Mutating a minibinder against a metal-sulfur cluster assembly factor

Our target was a metal-sulfur cluster assembly factor from Niveibacterium, with this sequence: MTSPTPPDSAAILDALSEVADPELGVGIVPLGLIYEARAEGATLHITLTLTSPTCPLGDVLIADVEDALTAHFPDYMSEVTLTFDPPWTPERMSPAARAAMS

The minibinder started out as: SRALRMYAYLMIRLMRSSLRRLKRRDPERAEKIDRLLRRLDALEAEDEVSREMIDRIISVRHEMKRLFPDTKEMASVSRFHGHFMAEVNQ

Here is the predicted structure of the unmutated complex.
Amino acid sequence: MTSPTPPDSAAILDALSEVADPELGVGIVPLGLIYEARAEGATLHITLTLTSPTCPLGDVLIADVEDALTAHFPDYMSEVTLTFDPPWTPERMSPAARAAMS
Amino acid sequence: SRALRMYAYLMIRLMRSSLRRLKRRDPERAEKIDRLLRRLDALEAEDEVSREMIDRIISVRHEMKRLFPDTKEMASVSRFHGHFMAEVNQ
Repeated sequence: MTSPTPPDSAAILDALSEVADPELGVGIVPLGLIYEARAEGATLHITLTLTSPTCPLGDVLIADVEDALTAHFPDYMSEVTLTFDPPWTPERMSPAARAAMS
Repeated sequence: SRALRMYAYLMIRLMRSSLRRLKRRDPERAEKIDRLLRRLDALEAEDEVSREMIDRIISVRHEMKRLFPDTKEMASVSRFHGHFMAEVNQ
């Protein structure tokens, strides 16, 4: 019987790698939309942004993130927070995200 | 329009996700939730966005609100429904 070990930020981000921006079709991790991902107690804390503050898709992305977290970490609750401070800029994109958009 | 099609499918997806989470927390209503999920599955199979499809999406949301008025899932659905209706009315 192994004791549960809380996921580190890398494990959380790996689970979120399946989530894509529904407008762009590009993964939210390589887009740089995750500002923070950490476990604290029995709760996973995710800070999420969007490429524009006028984008109406926040609730959809939050639901997609929560679904991925539930699938990968069913023993954890999640708290997903949407923020635009600091504003997202294209400098946050990985090379993979740039290639996917070209 | 392409934007309307996207919003309709995202509305369906959000409602499905919300209903699945609510089902885990409220097994007493599982049969009612399953009927709503089947309605959403039928809507997602539609090739084109029609007025009938829009009315049926709205109807599912209304029933969800009757069943789950005070949940974070319903608050989220209601916010996105506003964006969906704005697109419908363009």

Every structure and every effect on binding described here was computed, and none was measured in an experiment.

The first mutant changed the binder's Arg13 to Tyr and His83 to Phe, and it was predicted to diminish binding sharply. Arg13, on helix 1, had formed a salt bridge with the target's Asp64, while His83, on helix 4, had rested against the target's Pro56. The mutant could not be placed reliably, so its contacts were unknown. Removing a positive charge beside an aspartate was a plausible cost, though either mutation could have been responsible.

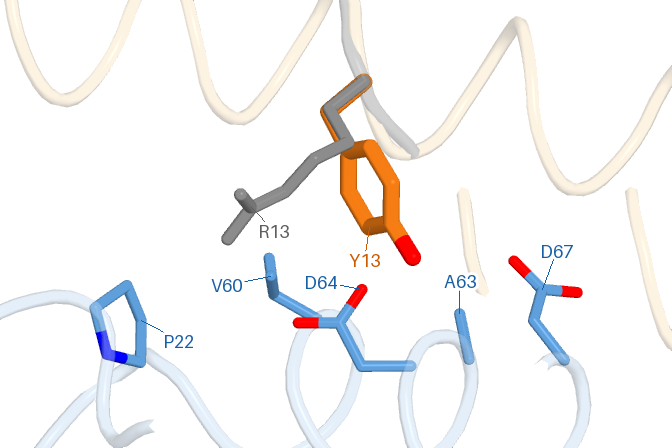
Arg13 to Tyr, overlaid on the earlier pose near the target's Asp64, with the old side chain gray, the new one orange and target residues blue. The close-ups each come from a single predicted structure, whose polar contacts are dashed; only those that persist from model to model count as bonds in the text.

Ser17 to Met with His83 to Tyr, again in the starting design, also gave a large predicted loss. Ser17, on the binder's helix 1, had hydrogen-bonded to the target's Asp67, and methionine has no hydroxyl to do that job. With no dependable model of the complex, this remained a guess, and the tyrosine may have contributed.

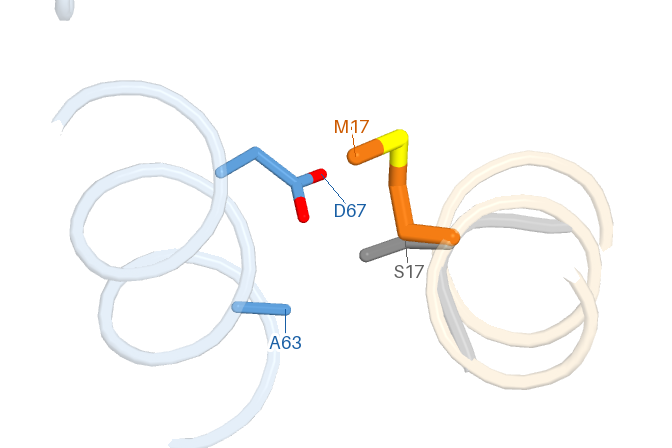
Ser17 to Met, overlaid on the earlier pose beside the target's Ala63 and Asp67.

Next came Ser17 to Glu and Arg79 to Lys, together expected to reduce affinity greatly. The binder's Arg79, on helix 4, had lain against the target's Asp59 and formed a salt bridge with it. No trustworthy arrangement emerged for the mutant. Lysine kept the charge, but glutamate put an acid where serine had met the target's Asp67, so repulsion was a reasonable suspicion.

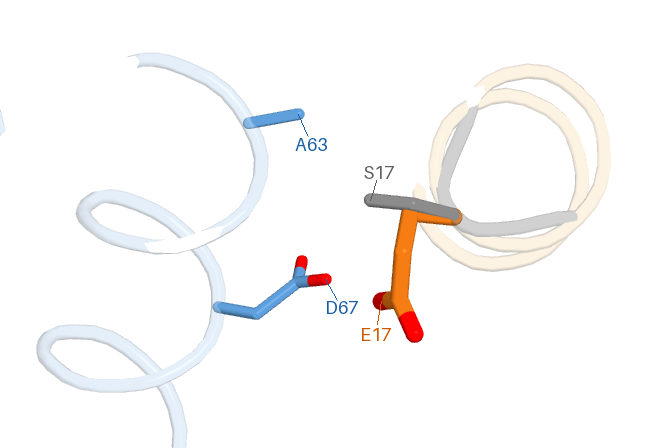
Ser17 to Glu, superimposed on the earlier pose with the target's Ala63 and Asp67.

Changing Tyr7 to Met and His83 to Val left predicted binding about the same, and the starting design remained the running best. Both original binder residues had leaned on the target's Pro56. Val83 still did, while Met7, on helix 1, met the neighboring Leu57 instead. This nonpolar target loop apparently accepted other nonpolar partners.

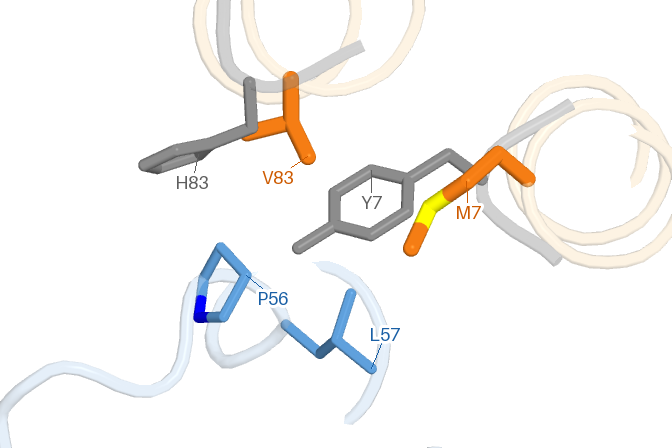
Tyr7 to Met and His83 to Val, with the target's Pro56 and Leu57.

Leu10 to Ile with Arg21 to Gln brought a steep predicted loss. On the binder's helix 1, Leu10 had nestled against the target's Pro22, Leu57 and Val60, and Arg21 had formed salt bridges with its Glu66 and Asp67. The new contacts were uncertain. Isoleucine branches closer to the backbone and may have fitted poorly, while neutral glutamine could not replace a charge pair.

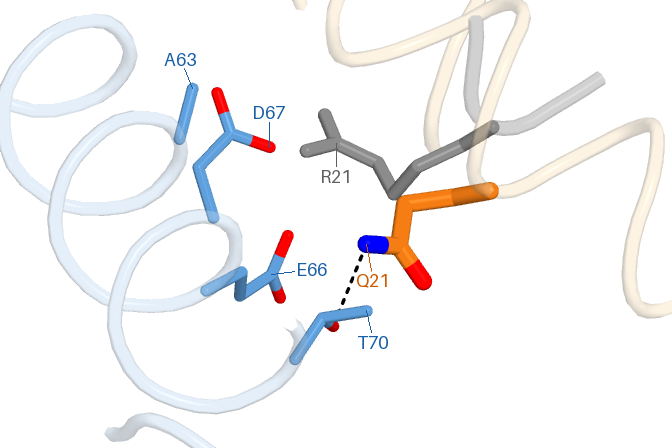
Arg21 to Gln, near the target's Glu66 and Asp67.

The mutant combining Arg24 to Asn and Phe80 to Val was predicted to diminish binding severely. The binder's Arg24, on helix 1, had only grazed the target's Thr70, whereas Phe80, on helix 4, had packed against the target's Leu57 and Val60. Losing that broad ring seemed the likelier cause, but there was no convincing structure to check it against.

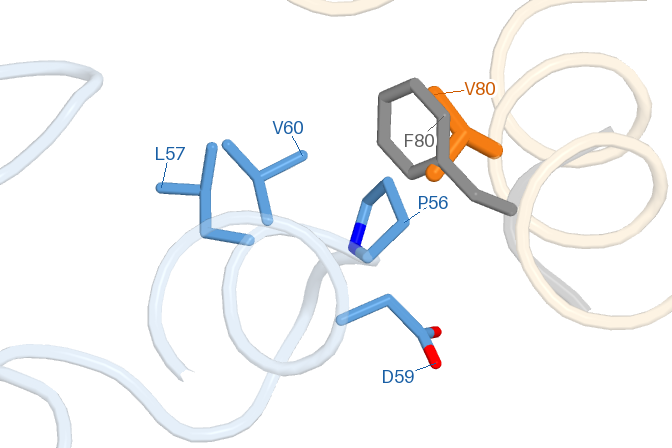
Phe80 to Val, with the target's Pro56, Leu57, Asp59 and Val60.

Arg21 to Asn together with His83 to Tyr was expected to reduce affinity. The binder's Tyr83 kept the contact with the target's Pro56, but Asn21 merely brushed the target's Glu66, where arginine had paired with both Glu66 and Asp67. Elsewhere, the binder's Arg79 stopped packing against the target's Asp59. The contacts suggested that a short, neutral side chain served position 21 poorly.

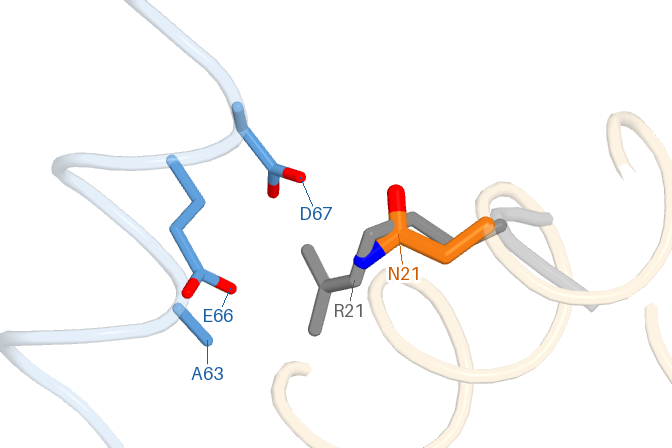
Arg21 to Asn, beside the target's Ala63, Glu66 and Asp67.

Arg21 to Tyr and Arg24 to His produced a large predicted loss. How this mutant sat on the target was unresolved. Tyrosine could not reproduce Arg21's salt bridges to the target's Glu66 and Asp67, which probably mattered more than Arg24's glancing contact with the target's Thr70.

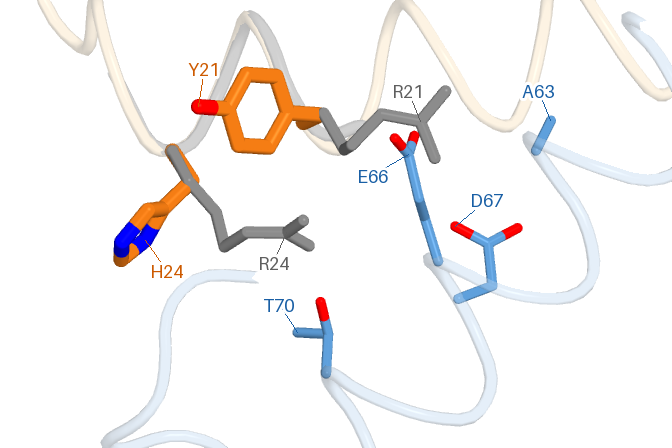
Arg21 to Tyr and Arg24 to His, overlaid on the earlier pose near the target's Glu66, Asp67 and Thr70.

With Arg13 to Gln and Arg21 to Glu, predicted binding fell far below the running best. These binder arginines had paired with the target's Asp64, Glu66 and Asp67, and now one charge was removed and the other reversed. No reliable complex was obtained, but a poorer electrostatic match to that acidic helix was the natural inference.

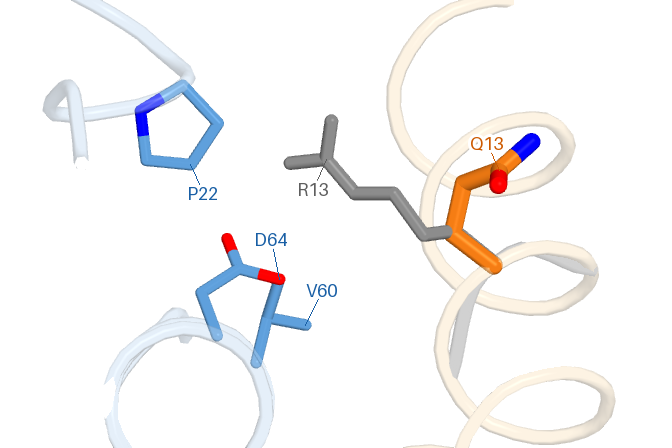
Arg13 to Gln, laid onto the earlier pose with the target's Pro22, Val60 and Asp64.

Tyr7 to Ile with Phe80 to Gly was expected to reduce affinity drastically. The binder gave up the rings that had covered the target's Pro56, Leu57 and Val60, and its new placement was uncertain. Glycine offers no side chain for packing and tends to destabilize helices, so position 80 was the stronger suspect.

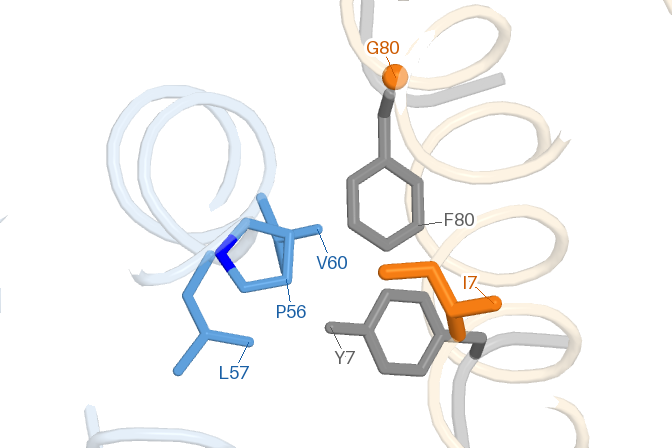
Phe80 to Gly and Tyr7 to Ile, near the target's Pro56, Leu57 and Val60.

Arg21 to Lys with Asp47 to Pro was predicted to boost binding, and both mutations were carried forward in a new running best. The binder's Lys21 preserved the salt bridges to the target's Glu66 and Asp67 and also packed against Glu66. Position 47, in a binder loop, had no lasting target contact before or after. The gain came even though the binder's Tyr7 lost its packing on the target's Pro56, and the binder's Lys72 its salt bridge to Glu66. Lysine may have fitted more snugly, or proline may have stiffened the loop, but neither was tested alone.

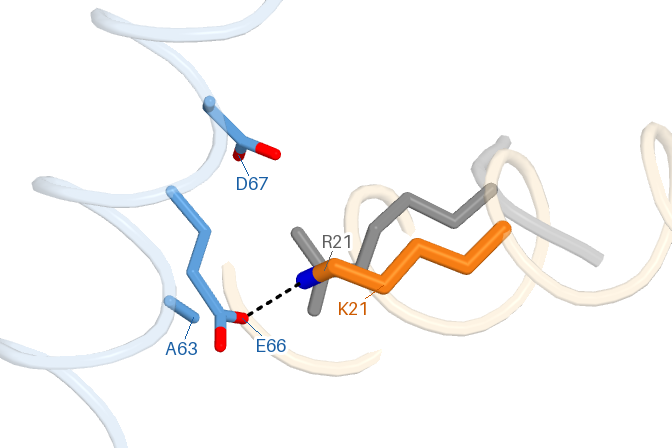
Arg21 to Lys, with the target's Ala63, Glu66 and Asp67.

On that new background, Leu10 to Gly and Ser17 to His gave a predicted loss. Where serine had bonded to the target's Asp67, His17 packed against Ala63, Glu66 and Asp67, hydrogen-bonding to both acids and the Ala63 backbone. Gly10, however, scarcely reached the target's Val60, where leucine had covered it and Pro22. The binder's Met6 and Phe84 gained contacts with the target's Leu57 and Pro56, respectively, while its Lys21 lost the Glu66 packing and the Asp67 salt bridge. The missing leucine may have outweighed the new contacts.

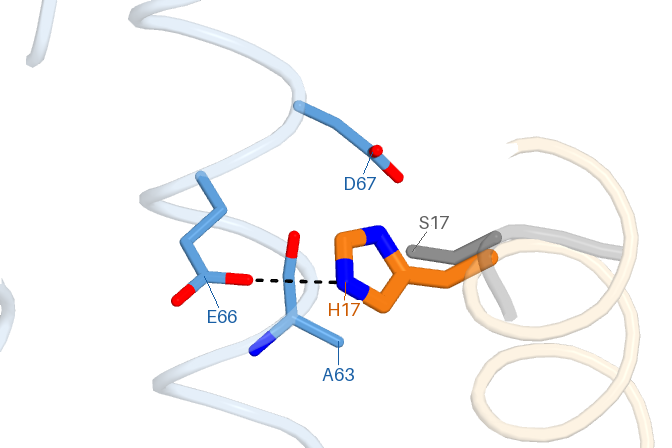
Ser17 to His, beside the target's Ala63, Glu66 and Asp67.

Ser17 to His, this time with His62 to Asp, was expected to enhance affinity, and this mutant became the running best. In place of serine's hydrogen bond, His17 again lay against the target's Ala63, Glu66 and Asp67 and hydrogen-bonded to both acids. The binder's Lys21 again gave up its Glu66 packing and Asp67 salt bridge. Position 62, on the binder's helix 3, made no steady contact with either side chain. A ring able to both pack and hydrogen-bond seemed to suit this site when Leu10 was present, although a contribution from Asp62 could not be excluded.

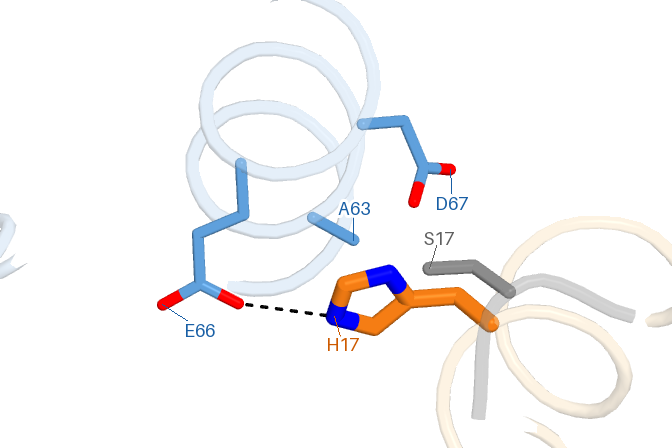
Ser17 to His, with the target's Ala63, Glu66 and Asp67 alongside.

Met6 to Ile and Asp70 to Gly were then predicted to diminish binding. Met6, on the binder's helix 1, had lightly touched the target's Pro22 and Glu23, and isoleucine made no persistent contact. Position 70, in a binder loop, made none in either form. Such small contact changes explained little.

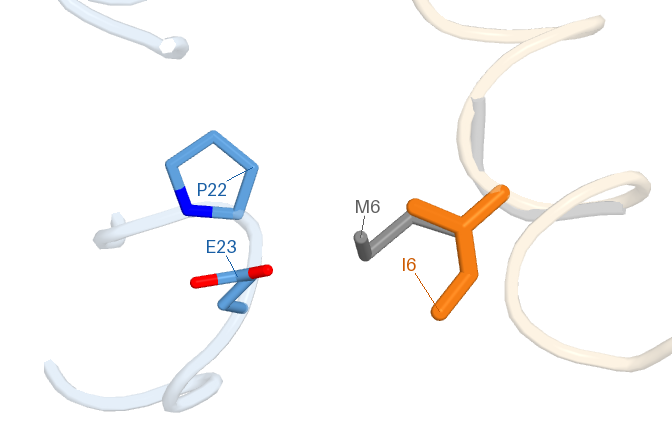
Met6 to Ile, near the target's Pro22 and Glu23.

Pairing Met6 to Ile with Arg29 to Glu led to a large predicted loss. Ile6 skimmed the target's Leu57 in place of Pro22 and Glu23, and the binder's Leu10 gained packing on Leu57. Loop position 29 had no stable target contact with either charge. The contacts did not account for the drop, though a more negative binder might have suited this acidic target less well.

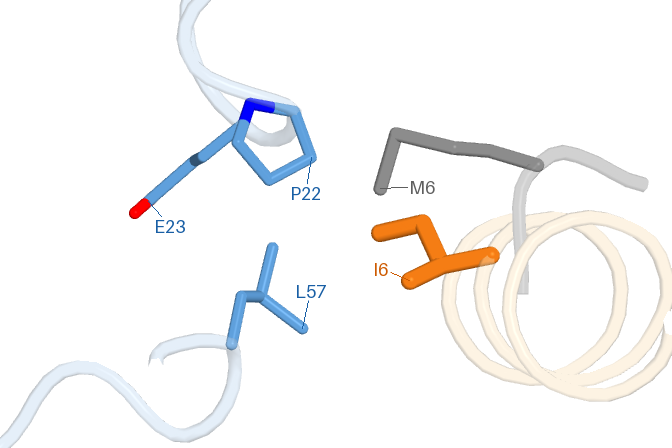
Met6 to Ile, with the target's Pro22, Glu23 and Leu57.

Met6 to Ile with Asp26 to Phe was expected to reduce affinity. Methionine's faint contact with the target's Pro22 and Glu23 disappeared, and neither residue at the binder's loop position 26 engaged the target steadily. The recurring isoleucine looked suspect, but the contacts offered no clear cause.

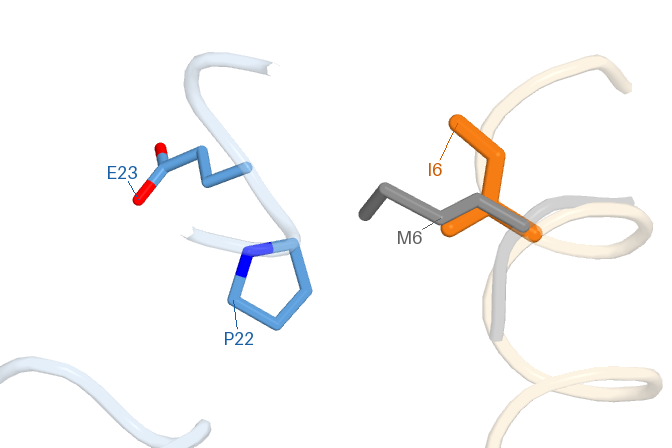
Met6 to Ile, beside the target's Pro22 and Glu23.

Met6 to Ile with Phe80 to Leu was predicted to diminish binding greatly. Ile6 again held no steady contact, and Leu80 kept the target's Val60 but lost Leu57. The binder's Leu10 traded the target's Pro22 for Leu57, and the binder's Leu14 stopped packing against the target's Asp59. Leucine may have been too small to replace the ring, though its effect could not be separated from that of Ile6.

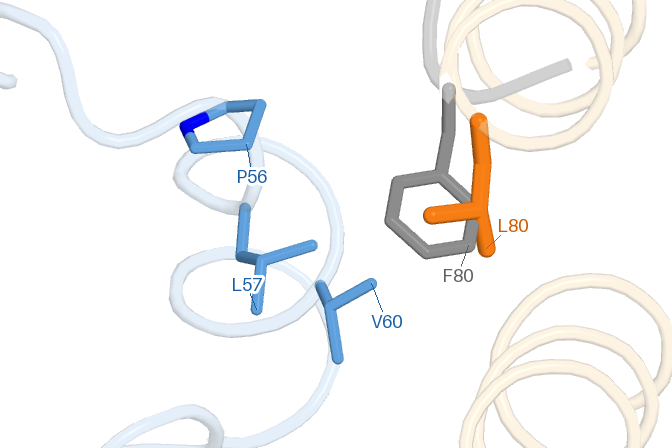
Phe80 to Leu, with the target's Pro56, Leu57 and Val60.

The best design overall therefore carried Ser17 to His, Arg21 to Lys, Asp47 to Pro and His62 to Asp. It showed a predicted gain over the start, with a confidently modelled interface, and its sequence was: SRALRMYAYLMIRLMRHSLRKLKRRDPERAEKIDRLLRRLDALEAEPEVSREMIDRIISVRDEMKRLFPDTKEMASVSRFHGHFMAEVNQ

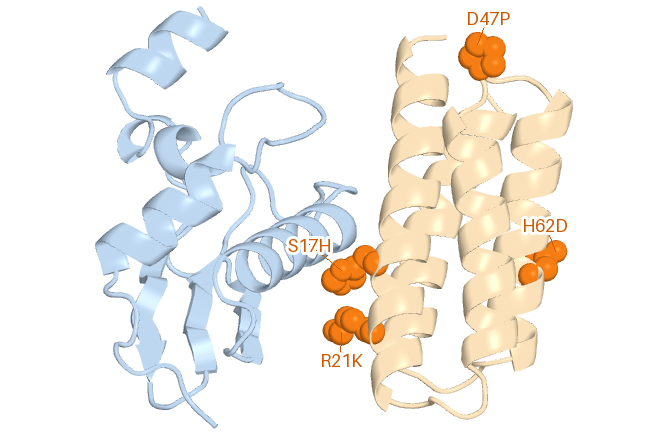
The whole final complex, with the target pale blue, the binder pale orange and side chains that differ from the start as orange spheres.

So what did this target want from a binder? Along its acidic helix, the predictions favored positive charges and hydrogen-bonding groups. The binder's Arg13 paired with the target's Asp64, and its Lys21 with Glu66, while its His17 packed against Ala63 and bonded to Glu66 and Asp67. The target's Asp59 was held by the binder's Leu14 through packing, Ser76 through a hydrogen bond and Arg79 through a salt bridge. On the neighboring nonpolar patch, the predictions favored bulky hydrophobic side chains, with Leu10 on the target's Pro22 and Val60, and Phe80 on its Leu57 and Val60. The binder's His83 covered the target's Pro56, where valine was also tolerated alongside Met7.

The changes to avoid in the binder, by these predictions, were neutral or acidic residues at 21, loss of the charge at 13, methionine or glutamate at 17, glycine or isoleucine at 10, smaller side chains at 80, and isoleucine at 6. Because every mutant carried a pair of mutations, each of these preferences remained an inference.